# Tuning a minibinder against a DUF4279 protein

The target is a DUF4279 domain-containing protein from Aminobacter.

Target sequence: MRGISDTYVGHIHSRVSLTVRGDFDPKEITSLLGCEPKVAWKKGENVRISEKLTPTKSKTGHWHISVEAAEDIEHAIVALFDKLLPDVDWLALADRCTVQVSCGLWLSGYNQGFNLGKETLKLLSQRRISIDFDIYHDELLA

Starting binder sequence: DDMKVVKLKPNDRLRISFIDDDSYVAYLERGDKIIELASGSIDDDYDIFFFFDDNNVYIKIKKR

The two are predicted to dock like this:
Amino acid sequence: MRGISDTYVGHIHSRVSLTVRGDFDPKEITSLLGCEPKVAWKKGENVRISEKLTPTKSKTGHWHISVEAAEDIEHAIVALFDKLLPDVDWLALADRCTVQVSCGLWLSGYNQGFNLGKETLKLLSQRRISIDFDIYHDELLA
Amino acid sequence: DDMKVVKLKPNDRLRISFIDDDSYVAYLERGDKIIELASGSIDDDYDIFFFFDDNNVYIKIKKR
Repeated sequence: MRGISDTYVGHIHSRVSLTVRGDFDPKEITSLLGCEPKVAWKKGENVRISEKLTPTKSKTGHWHISVEAAEDIEHAIVALFDKLLPDVDWLALADRCTVQVSCGLWLSGYNQGFNLGKETLKLLSQRRISIDFDIYHDELLA
Repeated sequence: DDMKVVKLKPNDRLRISFIDDDSYVAYLERGDKIIELASGSIDDDYDIFFFFDDNNVYIKIKKR
């Protein structure tokens, strides 16, 4: 029936990000969330990569933080929200901005996976924040 | 049995979305297509497992 393991095997790298996109001053988002962004720009500004401006003008404002986690995506999600003020009005923010959690998973073997339990799902649902997964398979194993 | 198997393709996005505090939908976005993998109640369903074997994704819902 199933070949599913309740535990991950091998080394997995994950990055969990919270991104807010919209038409805003990034300093407003910093104030609302109580956390300095890793990357931010206003709609129409040149997009920054590290310390270098690119010639690309942004189509939307951007505010972004991330957390690295080796093997525990749920811990990374909790850690992400622990960086923020505890009483953020997420529903009001979602009404005027796109708010999303993204998780990059770098899979490097067989029988790898993850689970999301009730507490993590409730954390996201109560905030009306969807979670997307970018699954990267290590082609060196092919 | 709540096991689903879908072969991943490049640029597939696995997503879980919520329309209220208790309702979830897990799905793949493939271009313009939506492939629903699971949906239900968070209170009634409490673990969603995603398992990867080669390029396949498996989803299992573990209920109380």

Every structure and binding outcome described here is computed, not measured.

## The strand beside target Phe133

The first step mutates binder Leu14 to Ile and Asp54 to Arg. Leu14 rests against target Phe133 and shares a backbone hydrogen bond with it, while Asp54 only grazes target Tyr110 and His137. The change seems to help predicted binding, and this variant becomes the reference, the design to beat. Ile14 keeps the backbone bond, and Arg54 lies against Tyr110. Isoleucine suits strands and arginine suits aromatic faces, so either could be responsible.

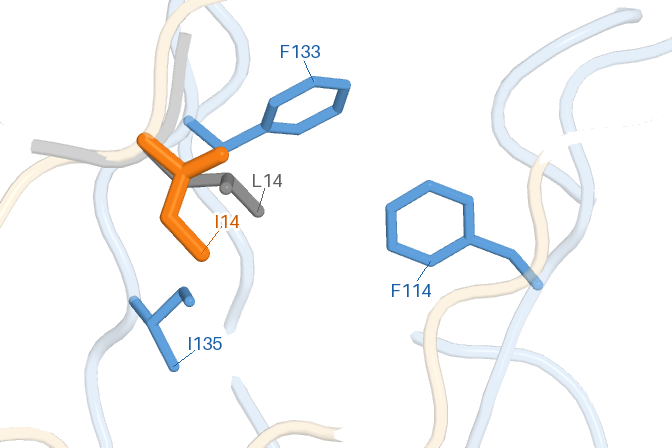
Leu14 to Ile near target Phe114, Phe133 and Ile135, with the old side chain gray, the new one orange and target residues blue. In every panel, a dashed line is a polar contact in that particular model; only those that persist from model to model count as bonds in the text.

Next, binder Arg13 and Ser17 both go to Ala. Arg13 forms salt bridges with target Asp132 and Asp134, and Ser17 brushes target Ser130. With these mutations, the binder is expected to bind less tightly. Ala17 makes the same faint contact, but Ala13 cannot pair with the aspartates, which is the likelier cost.

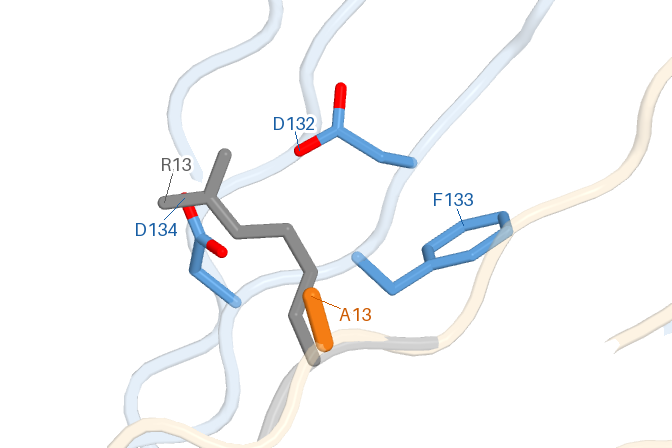
Arg13 to Ala beside target Asp132, Phe133 and Asp134.

Binder Leu8, which touches target Ile135 and Leu140, now goes to Trp, as does Ile14, the backbone partner of target Phe133. The variant's modelled grip loosens. Both tryptophans keep those partners, but binder Asp43 loses its salt bridges and binder Tyr46 its backbone bond to target Lys118. The added bulk may disturb how the binder sits.

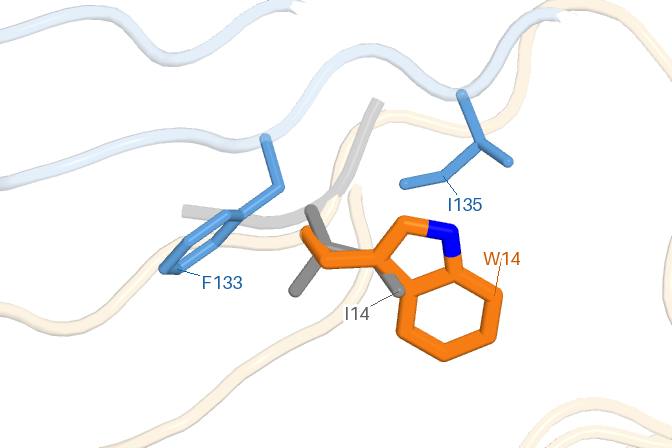
Ile14 to Trp beside target Phe133 and Ile135.

## The target helix and its neighboring strand

This step takes binder Phe18 to His and Phe50 to Leu. Phe18 fills a patch formed by target Leu121, Leu124, Ser125, Ile129 and Ser130, while Phe50 lies against target Phe114 and Phe133. Predicted affinity falls far below the reference. His18 leaves the patch for target Arg128, and Leu50 trades its aromatic partners for target Leu107. A polar ring probably suits the greasy patch poorly, though both mutations may contribute.

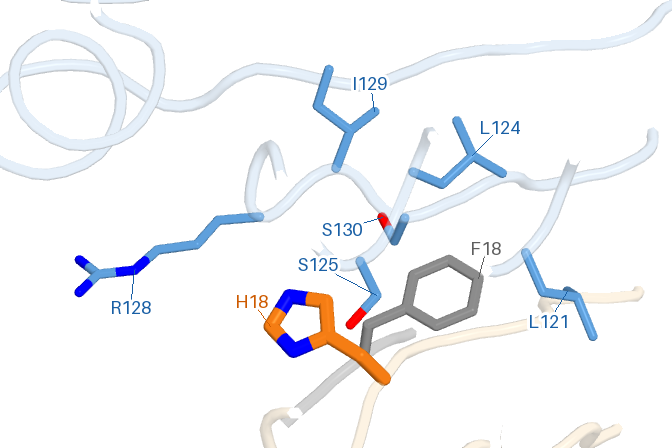
Phe18 to His among target Leu121, Leu124, Ser125, Arg128 and Ile129.

Binder Ile48 then goes to Val and Arg54 to Gly. Ile48 bonds to the backbone of target Leu116 and touches target Leu121; Arg54 leans on target Tyr110. In the prediction, the change seems to hurt. Val48 keeps the backbone bond but no longer reaches Leu121, and Gly54 hardly meets Tyr110. Trimming both side chains likely leaves too little surface buried.

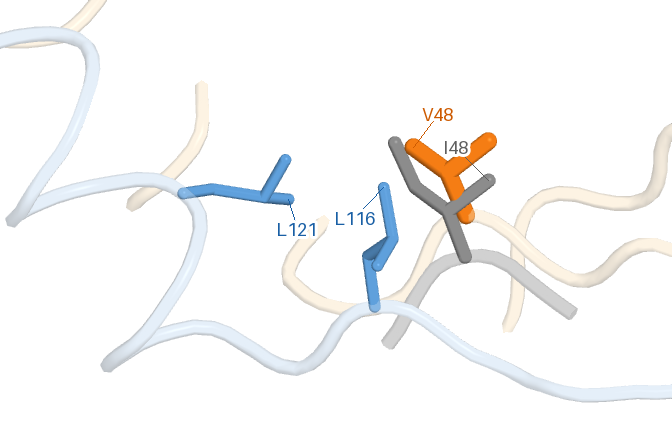
Ile48 to Val near target Leu116 and Leu121.

The following step mutates binder Phe18 to Ala and Phe49 to Arg. Phe18 occupies the patch around target Leu121, and Phe49 contacts target Asp6 and Asn115. With this pair, the binder is expected to bind much less tightly. The pose moves, Ala18 retains only target Ser125, and Arg49 meets target Gly113. Both replacements of Phe18 give up its hydrophobic contacts, suggesting that the ring is an anchor, although neither comes alone.

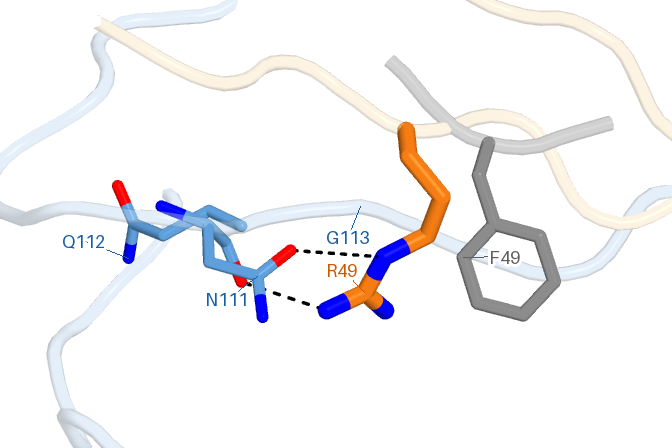
Phe49 to Arg near target Asn111, Gln112 and Gly113, with the old binder laid onto the new pose.

Now binder Val5 goes to Leu and Ile42 to Tyr. Val5 has no lasting contact with the target, whereas Ile42 nestles against target Lys118, Leu121 and Lys122. The computed grip loosens sharply. No reliable bound arrangement emerges, so contacts cannot explain the result. Tyrosine may simply be too large to sit against the helix.

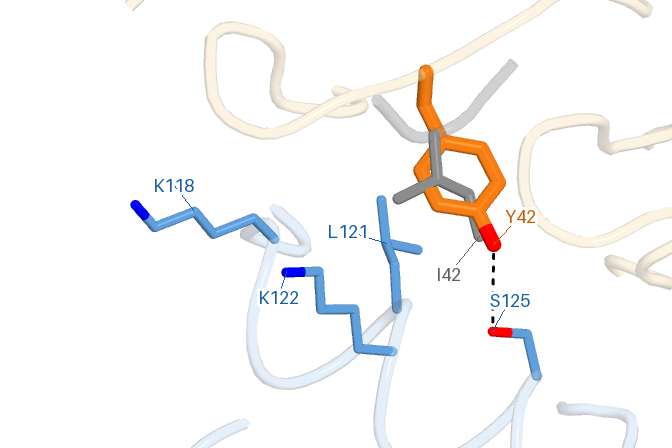
Ile42 to Tyr beside target Lys118, Leu121, Lys122 and Ser125.

## The pocket around target Leu107

This step mutates binder Phe52 to Met and Asp53 to His. Phe52 sits among target Ile12, Leu107, Phe114 and Ile135, with backbone bonds to target Asn111 and Gln112. Asp53 just skims Asn111. Predicted affinity rises above the reference, and this variant takes over, carrying Ile14 and Arg54 forward.

The binder's strand slides by two residues along its partner. Binder Tyr46 now pairs with target Leu116, Ile48 with target Phe114, and Phe50 with target Gln112, so Phe50 inherits the pocket. Met52 bonds to the backbone of target Tyr110 and touches target His137 and Glu139, while His53 meets target Met1. The gain plausibly comes from extending the interface while keeping the pocket filled, but neither mutation can be credited alone.

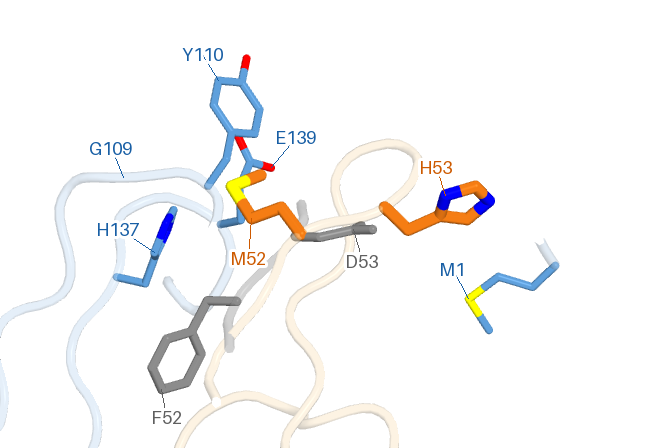
Phe52 to Met and Asp53 to His near target Met1, Tyr110, His137 and Glu139, with the old binder laid onto the new pose.

From this reference, binder Asp21 goes to Glu and Val57 to Lys. Asp21 lies at the fringe of target Ser125 and Arg128, and Val57 touches target His137 and Leu140. The change seems to hurt modelled binding. Glu21 stays peripheral, while Lys57 keeps His137 but loses Leu140, as do binder Leu8 and Pro10. A charge probably disrupts this small hydrophobic cluster.

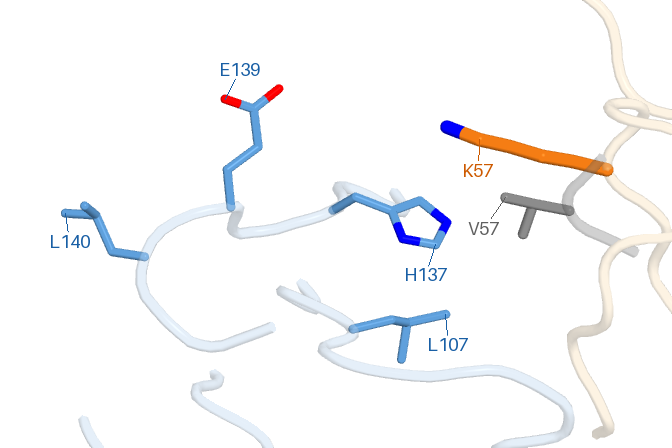
Val57 to Lys near target Leu107, His137, Glu139 and Leu140.

The next step returns binder Met52 to Phe and takes Val57 to Asn. Met52 lies along target Tyr110, His137 and Glu139, with Val57 against target His137 and Leu140. With these mutations, the binder is expected to bind less tightly. The pose shifts as Phe52 reclaims the pocket and its backbone bond to target Gln112, hinting that position 52 sets the strand's alignment. Leu140 again loses its binder partners, so the polar Asn57 may share the blame.

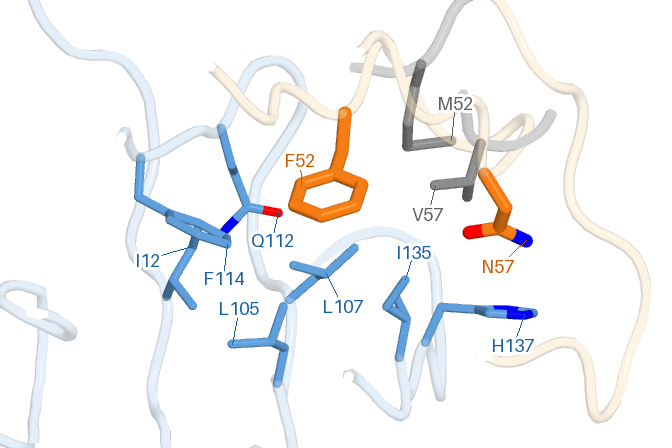
Met52 to Phe and Val57 to Asn near target Leu105, Leu107, Phe114, Ile135 and His137, with the old binder laid onto the new pose.

Binder Asp43 then goes to Val and Phe50 to Tyr. Asp43 forms a salt bridge with target Lys122, and Phe50 is enclosed by target Ile12, Leu105, Leu107, Phe114 and Ile135. The predicted grip loosens. Val43 cannot make the bridge, and Tyr50 stays in the pocket but loses Ile12. The missing charge or a hydroxyl in oily surroundings could account for this.

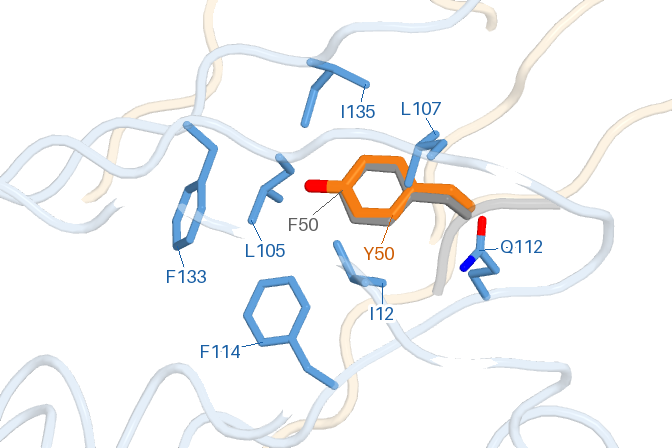
Phe50 to Tyr among target Ile12, Leu105, Leu107, Phe114 and Ile135.

Another step takes binder Leu8 to Asn and Phe50 to Ser. Leu8 rests on target Ile135 and Leu140, and Phe50 fills the pocket. Computed affinity drops far below the reference. The binder repositions, Asn8 swaps its hydrophobic contacts for a hydrogen bond to the Ile135 backbone, and Ser50 scarcely reaches target Phe114. One polar bond apparently cannot repay the loss of so much nonpolar contact.

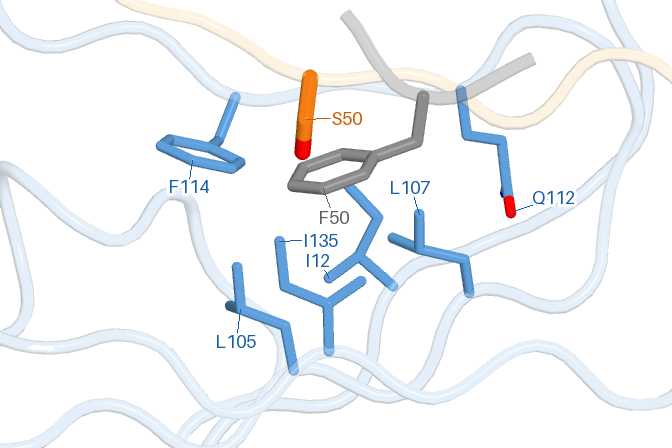
Phe50 to Ser among target Ile12, Leu105, Leu107, Phe114 and Ile135.

## The loop and strand facing target Leu121

Here binder Lys9 goes to Ile and Asp43 to Pro. Lys9 only brushes target Leu140, while Asp43 pairs with target Lys122. The change seems to hurt predicted binding badly. Ile9 remains marginal, Pro43 loses the salt bridge, and the distant backbone bond between binder Met52 and target Tyr110 also disappears. Proline may distort the loop leading into that strand, which would explain a larger loss than with Val43.

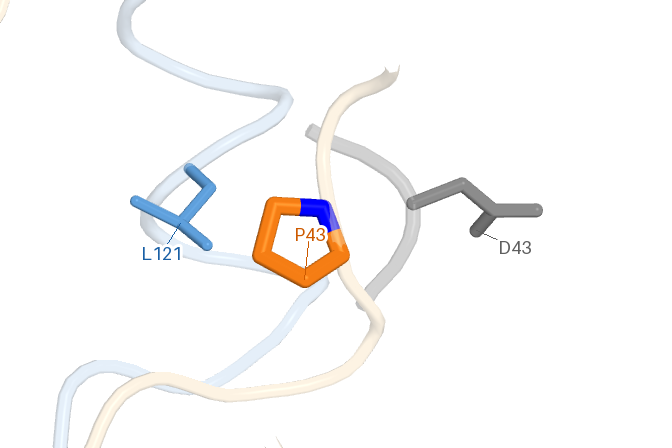
Asp43 to Pro near target Leu121, with the old binder laid onto the new pose.

Binder Asp43, the partner of target Lys122, next goes to Gln, and Tyr46 to Arg. Tyr46 covers target Leu121 and bonds to the backbone of target Leu116. With this pair, the binder is expected to bind less tightly. In a shifted pose, Gln43 has no stable partner and Arg46 only grazes target Lys118. Removing an acid and adding a base probably works against a helix bearing two lysines.

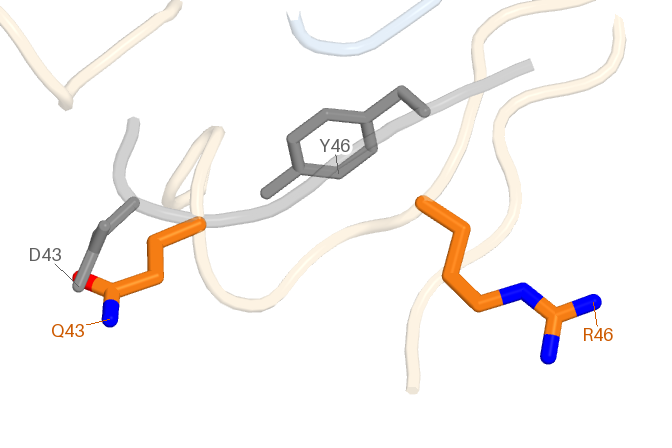
Tyr46 to Arg and Asp43 to Gln, with the old binder laid onto the new pose and no target residue close enough to draw.

The following step mutates binder Tyr46 to Lys and Tyr58 to Trp. Tyr46 contacts target Leu116 and Leu121, and Tyr58 touches target Met1. The modelled grip loosens. The pose moves, Lys46 is left at the edge of Leu121, and Trp58 makes no steady contact. Like arginine, lysine seems a poor substitute for a ring on this leucine, though losing Met1 may also matter.

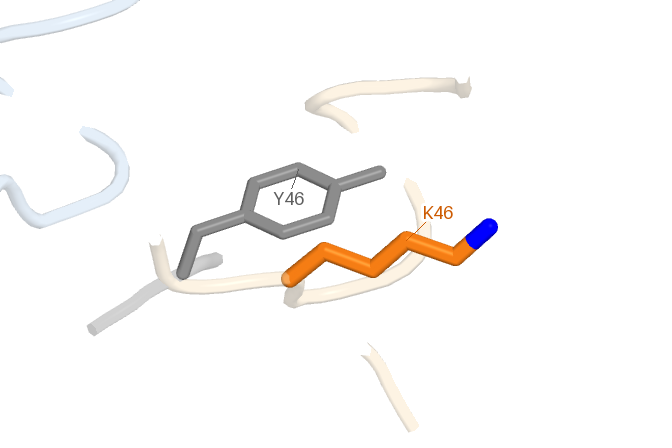
Tyr46 to Lys, with the old binder laid onto the new pose and no target residue close enough to draw.

Binder Ile16 now goes to Gln and Ile48 to Leu. Ile16 touches target Ile131 and Phe133, and Ile48 touches target Phe114 and Leu116. Predicted affinity falls far below the reference. Both keep their backbone bonds, but Gln16 loses Phe133 and Leu48 trades Leu116 for Phe133. Binder Phe18 and Ile42 also come away from target Leu121. A polar amide and a reshaped side chain likely upset the hydrophobic core together.

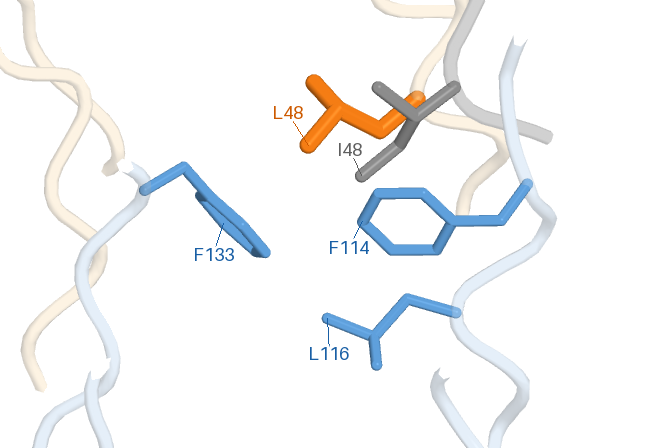
Ile48 to Leu beside target Phe114, Leu116 and Phe133.

## The whole interface

The best design carries Leu14 to Ile, Phe52 to Met, Asp53 to His and Asp54 to Arg. It has a confidently modelled interface and is predicted to bind more tightly than the starting design.

Final binder sequence: DDMKVVKLKPNDRIRISFIDDDSYVAYLERGDKIIELASGSIDDDYDIFFFMHRNNVYIKIKKR

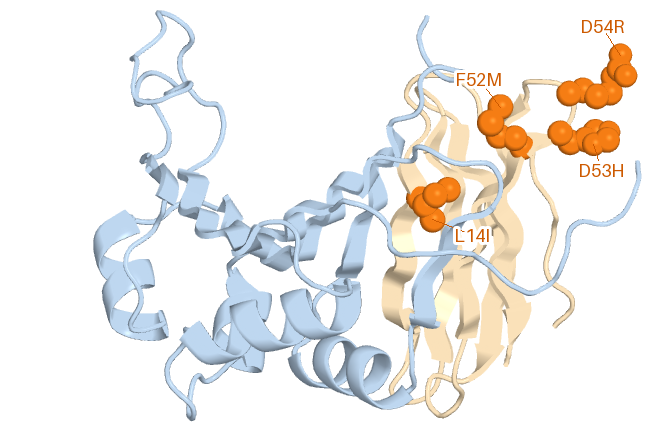
The final complex, with the target pale blue, the binder pale orange and side chains that differ from the start as orange spheres.

The predictions favor a binder that pairs backbones with two target strands, one at Ile131 and Phe133 and the other from Tyr110 to Leu116, and buries nonpolar side chains between them. On the binder, that means Phe18 against the helix, Phe50 in the Leu107 pocket, isoleucines at 16, 42 and 48, and Tyr46 over target Leu121. Binder Leu8 and Val57 cover target Leu140, and Met52 with His53 accompanies the preferred strand alignment.

At the rim they favor complementary charges: binder Arg13 facing target Asp132 and Asp134, and binder Asp43 facing target Lys122. They disfavor small or polar replacements at the hydrophobic anchors, positive charge at binder position 46, proline at 43, and large aromatics at 8, 14 and 42. Because the mutations come in pairs, each preference for a single position remains an inference.